The target was a putative two-component system response regulatory protein from the Microgenomates group, possibly a single domain of it.

Target sequence: MNNMKICPKVLIVEDDKLIAKAMSIQFKSANFKVKIAKNGDEALDILNKWVPSAVILDILMPEKDGFEVLTEIKKTEKLKGMPVLIASNLNQEKDVLKGIKLSAAEFFVKSNMDLQEIVRKTLYYIKMSDHGRKSLEV

Starting nanobody, numbered sequentially along the chain: QVQLVESGGGLVQAGGSLRLSCAASGFTISDYTVAWYRQAPGKEREWVAAIFPYGGSTKYADSVKGRFTISRDNAKNTVYLQMNSLKPEDTAVYYCYVASRNEYWGQGTQVTVSA

Predicted structure:
Amino acid sequence: MNNMKICPKVLIVEDDKLIAKAMSIQFKSANFKVKIAKNGDEALDILNKWVPSAVILDILMPEKDGFEVLTEIKKTEKLKGMPVLIASNLNQEKDVLKGIKLSAAEFFVKSNMDLQEIVRKTLYYIKMSDHGRKSLEV
Amino acid sequence: QVQLVESGGGLVQAGGSLRLSCAASGFTISDYTVAWYRQAPGKEREWVAAIFPYGGSTKYADSVKGRFTISRDNAKNTVYLQMNSLKPEDTAVYYCYVASRNEYWGQGTQVTVSA
Repeated sequence: MNNMKICPKVLIVEDDKLIAKAMSIQFKSANFKVKIAKNGDEALDILNKWVPSAVILDILMPEKDGFEVLTEIKKTEKLKGMPVLIASNLNQEKDVLKGIKLSAAEFFVKSNMDLQEIVRKTLYYIKMSDHGRKSLEV
Repeated sequence: QVQLVESGGGLVQAGGSLRLSCAASGFTISDYTVAWYRQAPGKEREWVAAIFPYGGSTKYADSVKGRFTISRDNAKNTVYLQMNSLKPEDTAVYYCYVASRNEYWGQGTQVTVSA
């Protein structure tokens, strides 16, 4: 491999410590740099100082709704192209509609998803969001 | 130039089927979430179905689950809505929708389901 390898970065926004740890282990095994935010305010504080390659976002959190975090990401110029993958135990129509309107890259139902699948999809969305591949973002 | 063009609408009897197409130009449609919305006369536009990028999830409004299927053909840069077991209540103009930095809508295609 002739290229200098840069580890992709992921922010996991998840208030359940066991779920966050399990995701972190899986992403680290795939050579990601990982940061964990336990709530929306912490997520936004991290994002102010650190631009990850992707965010895994739980929409059911105390204090700040995950959709509020997604809204702030979309308002922030340096973060607009960053893929946000929603991971939730809820699959109600209203939640799907918000994810669609806020251009979430994916909407996982956590009870149905293999962690290895989440990592693979995250890598795909990072690749697809890179270098102007999405012409609508130009 | 970005464009979404719906086609495949028409008049069909209740219980029948139609397949709608949303053809994209100026961008690669499979990189984006694509949704179908519909609007009956005098009513607000309502969501019908969505397909997420990267072999991603498909989602459906409760009113169409089990009857409608959203899919895509990357080679044709097109998203489809297969509508089966059509009811008069499905009568509407159907719109293709993509959200990114901007919202993009097609011009719509009329579906009319007669009793």

All structures and binding effects described here were computed, not measured.

## Round 1

Introduced into the nanobody, Gly56→Gln and Val98→Ile were a predicted setback for binding. Gly56 in CDR2 had grazed target Glu106 and Lys121, and Val98 in CDR3 had grazed target Leu136. Larger side chains may have crowded these spots, but the variant could not be placed reliably. The starting sequence remained the working design.

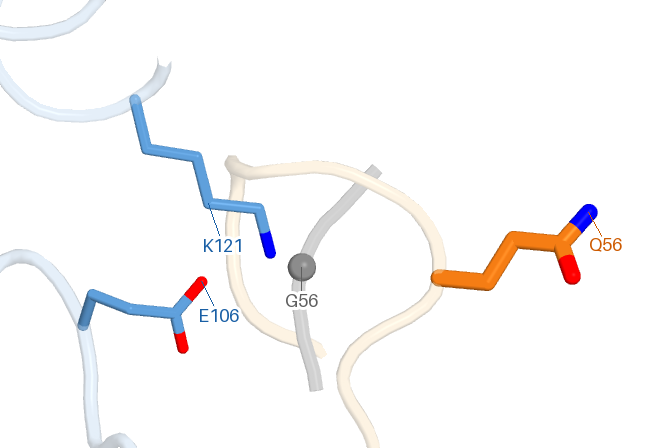
Gly56→Gln overlaid on the earlier pose near target Glu106 and Lys121, with the old side chain gray, the new one orange and target residues blue. Each close-up shows one of several predicted models, with close polar atoms joined by dashes; the description keeps to bonds found in a majority of the models.

## Round 2

The short version for Asp31→Ser and Ser57→Thr: likely no change in binding. CDR1 position 31 stayed in only glancing contact with the target. In CDR2, Thr57 kept serine's hydrogen bond to target Glu106 but traded one to the Phe107 backbone for one to Lys121. Binder Lys59 also stopped packing against target Phe107. Gains and losses may have cancelled, and neither mutation was kept.

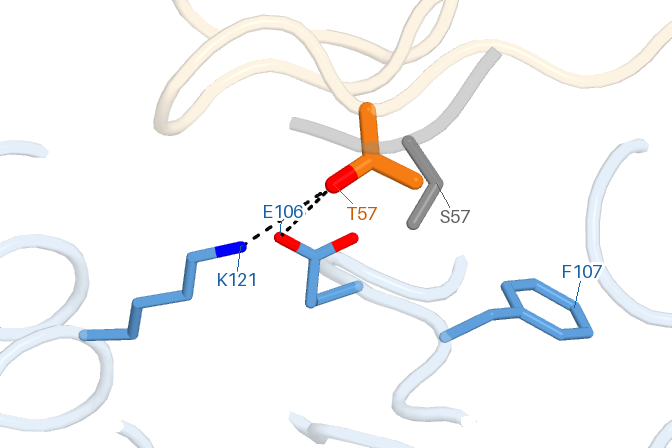
Ser57→Thr with target Glu106, Phe107 and Lys121.

## Round 3

For Pro53→Asp, Gly56→Ser and Ser57→Asn, predicted binding was much lower. Pro53 had made a backbone hydrogen bond to target Tyr125, and no credible complex emerged after the change. Replacing both a rigid proline and a flexible glycine could have reshaped CDR2, though no single mutation could be blamed. All three were dropped.

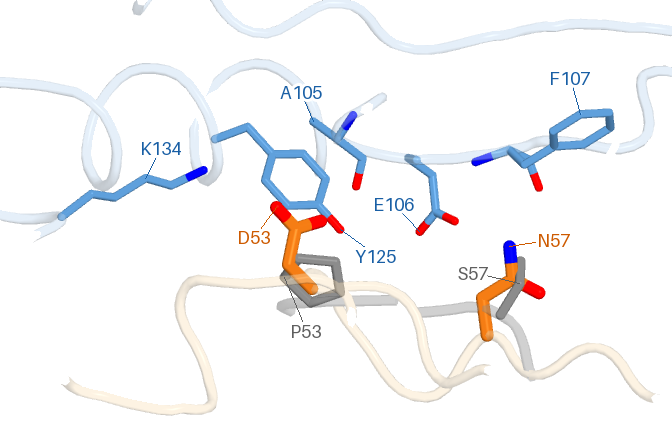
Ser57→Asn and Pro53→Asp overlaid on the earlier pose near target Glu106, Phe107 and Tyr125.

## Round 4

Following Tyr32→Asn, Phe52→Tyr and Ser57→Asn, the target was predicted to be bound better than by the working design. In CDR1, Asn32 gave up tyrosine's backbone hydrogen bonds to target Lys134 and Leu136. In CDR2, ring 52 shifted from target Glu106 and Phe107 to Ala105 and Glu106, while Asn57 kept only the bond to Glu106.

Binder Pro53 exchanged its bond to target Tyr125 for packing against Met128, and binder Tyr54 gained packing and a hydrogen bond with target Glu117. A better-seated CDR2 may have outweighed the losses. All three mutations entered the working design.

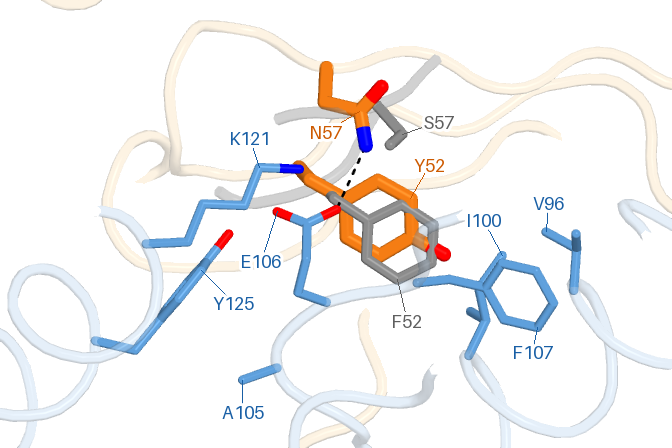
Phe52→Tyr and Ser57→Asn with target Ala105, Glu106 and Phe107.

## Round 5

The form carrying Tyr52→Phe, Asn57→Thr and Glu103→His was predicted to perform far worse than the working design. It lacked the hydroxyl at 52, the amide that had bonded to target Glu106, and a CDR3 acid lying near target Lys101. Its placement was too uncertain to show which loss mattered, and it was discarded.

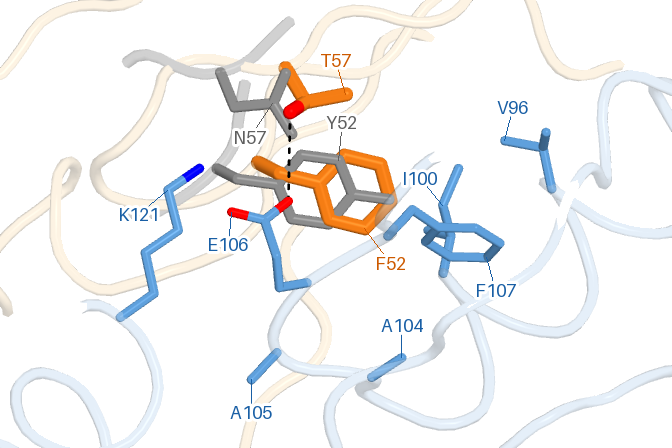
Tyr52→Phe and Asn57→Thr with target Ala105, Glu106 and Phe107.

## Round 6

In the models, the variant with Ile29→Leu and Lys59→His seemed to bind more strongly than the working design. CDR1 position 29 had no lasting target contact in either form. In CDR2, Lys59 had rested against target Asn91, Val96 and Phe107. His59 kept the latter two contacts and hydrogen-bonded to Asn91 and the Phe107 backbone, plausibly because its ring offers both a flat face and polar nitrogens.

Binder Pro53 and Tyr54 gained packing against target Tyr124 and Arg120, respectively, while binder Ser100 lost a backbone bond to target Ser103. Both mutations were carried forward.

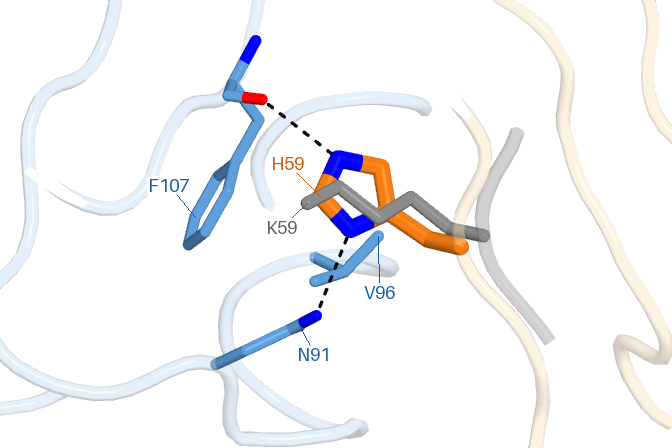
Lys59→His with target Asn91, Val96 and Phe107.

## Round 7

Together, Tyr54→Phe and Tyr97→Asn were a setback for computed binding. Phe54 still lay against target Lys121, Tyr124 and Tyr125, but lost its contacts with Glu117 and Arg120 and its backbone bond to Tyr125. The missing hydroxyl probably explained the lost hydrogen bond to Glu117. In CDR3, the smaller Asn97 no longer reached target Ile100.

Binder Pro53 also left target Tyr124, while framework Ala61 gained a contact with target Glu93. Either mutation could have caused the decline, and neither was kept.

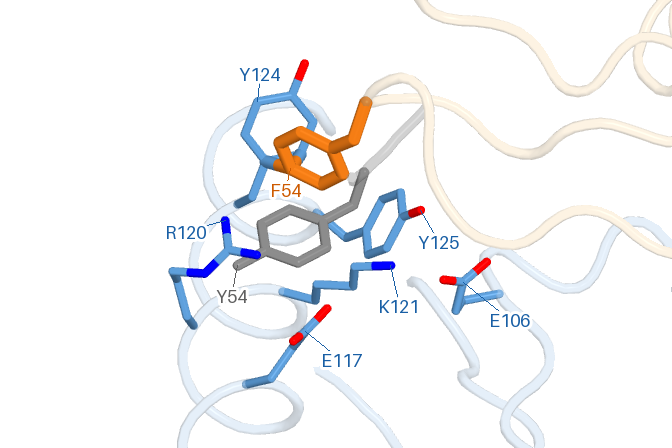
Tyr54→Phe with target Glu117, Arg120, Lys121, Tyr124 and Tyr125.

## Round 8

The short version for Tyr52→Phe and Asn57→Gly: likely much worse binding. Phe52 kept tyrosine's packing and added target Ile100. Gly57, however, only brushed target Glu106, where Asn57 had bonded to both that residue and the Phe107 backbone. Binder Pro53 and Tyr54 also lost hold of target Tyr124 and Glu117, respectively. Extra nonpolar contact apparently could not replace these interactions, and the working design stood.

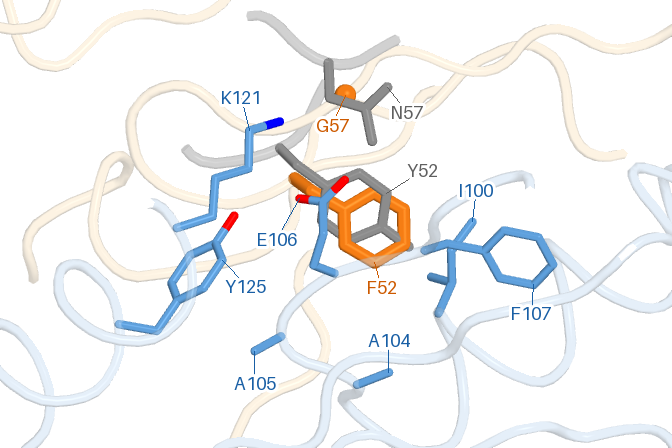
Tyr52→Phe and Asn57→Gly with target Ile100, Ala105, Glu106 and Phe107.

## Round 9

For Pro53→Tyr, His59→Trp and Tyr97→Phe, modelled binding was far lower. Pro53 had fitted against target Tyr124 and Tyr125, His59 against Val96 and Phe107, and Tyr97 against Ile100. The two bulkier CDR2 residues may have overfilled their sites, although there was no dependable pose to check this against. The mutations were set aside.

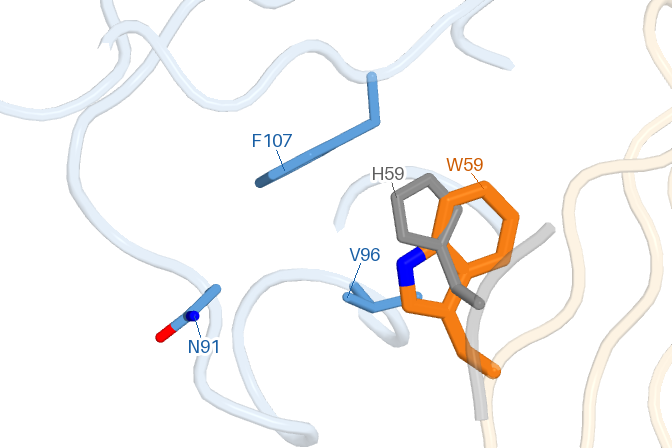
His59→Trp with target Asn91, Val96 and Phe107.

## Round 10

Following Tyr52→Ser and Asn57→Asp, the target was expected to be bound far less well than by the working design. The binding arrangement was unresolved. Serine removed the ring that had covered target Ala105 through Phe107. Aspartate swapped a hydrogen-bond donor for a negative charge beside target Glu106, likely causing repulsion. Neither was retained.

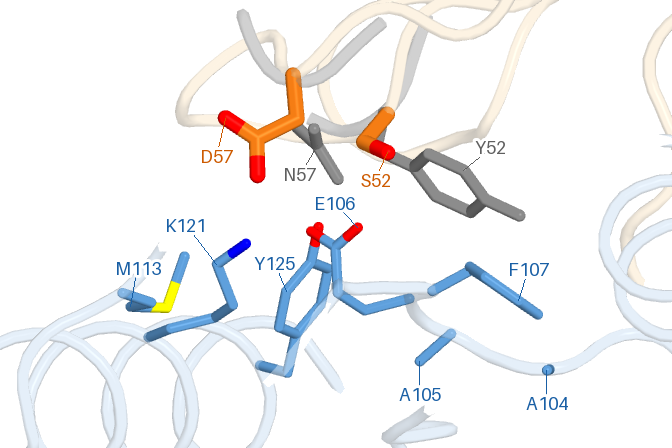
Tyr52→Ser and Asn57→Asp overlaid on the earlier pose near target Ala105, Glu106 and Phe107.

## Round 11

The form with Asp31→Gln, Thr33→Tyr and Tyr54→Glu performed far worse than the working design in the predictions. In CDR1, Asp31 had packed against target Met128, and Thr33 had just reached Ala105. Glu54 removed a widely engaged ring and put an acid near target Glu117. That was a plausible cause, but without a trustworthy pose the CDR1 changes also remained suspect. All were dropped.

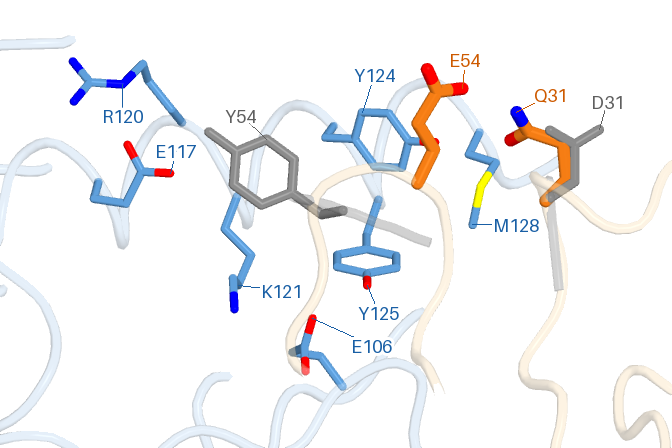
Tyr54→Glu and Asp31→Gln overlaid on the earlier pose near target Glu117, Tyr124, Tyr125 and Met128.

## Round 12

By computation, the Ala99→Gly and Ser100→Gly variant seemed to bind more strongly than the working design. In CDR3, position 99 lost faint contacts with target Ile100 and Ser103, while position 100 gained a faint one with Ser103. These contacts did not explain the gain, though glycines may have let the loop settle more comfortably. Both joined the working design.

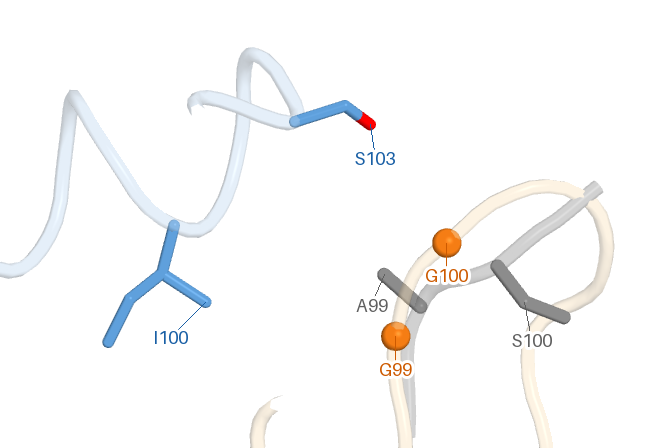
Ala99→Gly and Ser100→Gly with target Ile100 and Ser103.

## Round 13

Introduced into this binder, Tyr54→Asp and Arg101→Asn were a large predicted setback. Aspartate was too short to reproduce the tyrosine's packing along the target helix and shared the charge of target Glu117. Neutral Asn101 could not make the salt bridge that CDR3's Arg101 had formed with target Asp130. No convincing pose separated these possible costs, and the pair was discarded.

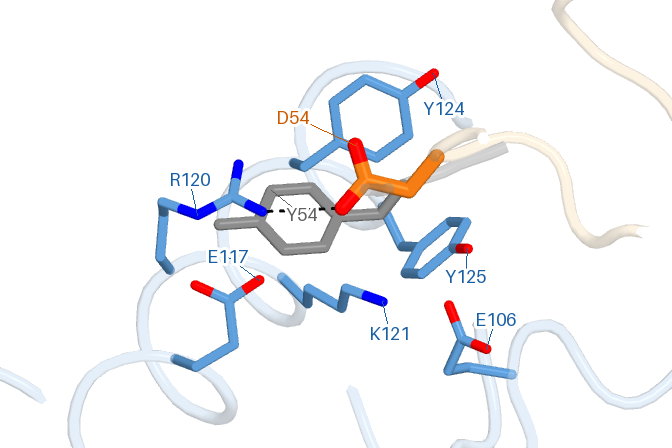
Tyr54→Asp with target Glu117, Arg120, Lys121, Tyr124 and Tyr125.

## Round 14

The short version for Leu29→Ile, Tyr54→Asp and Asn57→Arg: likely far worse binding. Leu29 had no steady target contact to lose, but ring 54 was again removed. Arginine might have complemented target Glu106 in charge, yet was perhaps too long to copy Asn57's bonds to Glu106 and the Phe107 backbone. The complex was poorly defined, and nothing was kept.

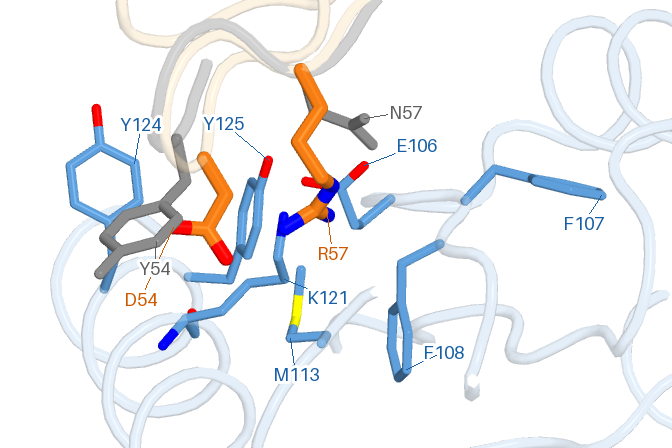
Tyr54→Asp and Asn57→Arg overlaid on the earlier pose near target Glu106, Phe107, Tyr124 and Tyr125.

## Round 15

For Tyr54→Asp and Asn57→Arg alone, predicted binding was far lower. Even with Leu29 intact, no reliable pose appeared. The two CDR2 changes were therefore enough to cause the drop, presumably by disturbing contacts with the target's helix and neighbouring strand. The working design was unchanged.

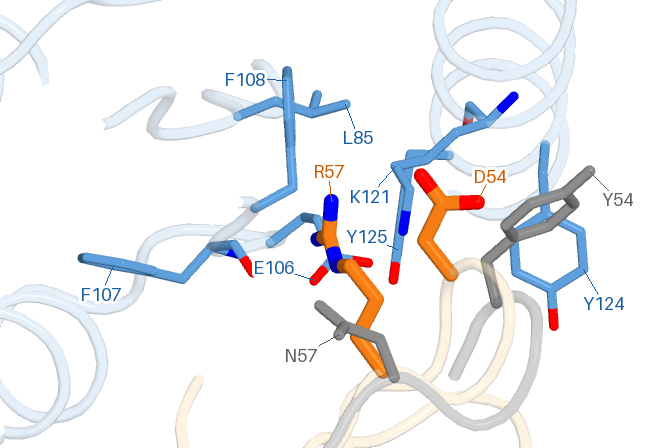
Tyr54→Asp and Asn57→Arg overlaid on the earlier pose near target Phe107, Lys121, Tyr124 and Tyr125.

## The resulting design

The best design came from round 12 and carried Ile29→Leu, Tyr32→Asn, Phe52→Tyr, Ser57→Asn, Lys59→His, Ala99→Gly and Ser100→Gly. It was predicted to bind far better than the start, with moderate confidence in the modelled interface.

Final sequence: QVQLVESGGGLVQAGGSLRLSCAASGFTLSDNTVAWYRQAPGKEREWVAAIYPYGGNTHYADSVKGRFTISRDNAKNTVYLQMNSLKPEDTAVYYCYVGGRNEYWGQGTQVTVSA

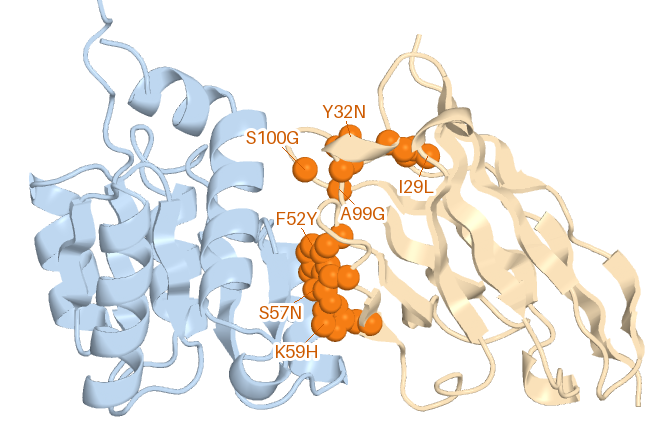
The final complex, with the target pale blue, the binder pale orange and side chains that differ from the start shown as orange spheres.

## What the predictions favored

The predictions favored an interface centred on CDR2, although mutations were always tested in groups and individual preferences remained inferences. Binder Tyr54 supplied a ring for the target helix from Glu117 to Tyr125 and a hydroxyl suited to Glu117, with compact Pro53 alongside. Against the target strand around Glu106 and Phe107, the models favored aromatic Tyr52, a small neutral hydrogen-bonding residue such as Asn57, and His59, which also bonded to target Asn91.

Framework Tyr37 and Trp47, never varied, provided aromatic cover for target Leu97, with Trp47 also reaching Val96 and Ile100. CDR3 fared best with glycines at 99 and 100 and a positive Arg101 facing target Asp130.

The predictions disfavored combinations that put acids at binder positions 53, 54 or 57, removed the rings at 52 or 54, placed glycine or arginine at 57, or added bulk at 53, 56 or 59.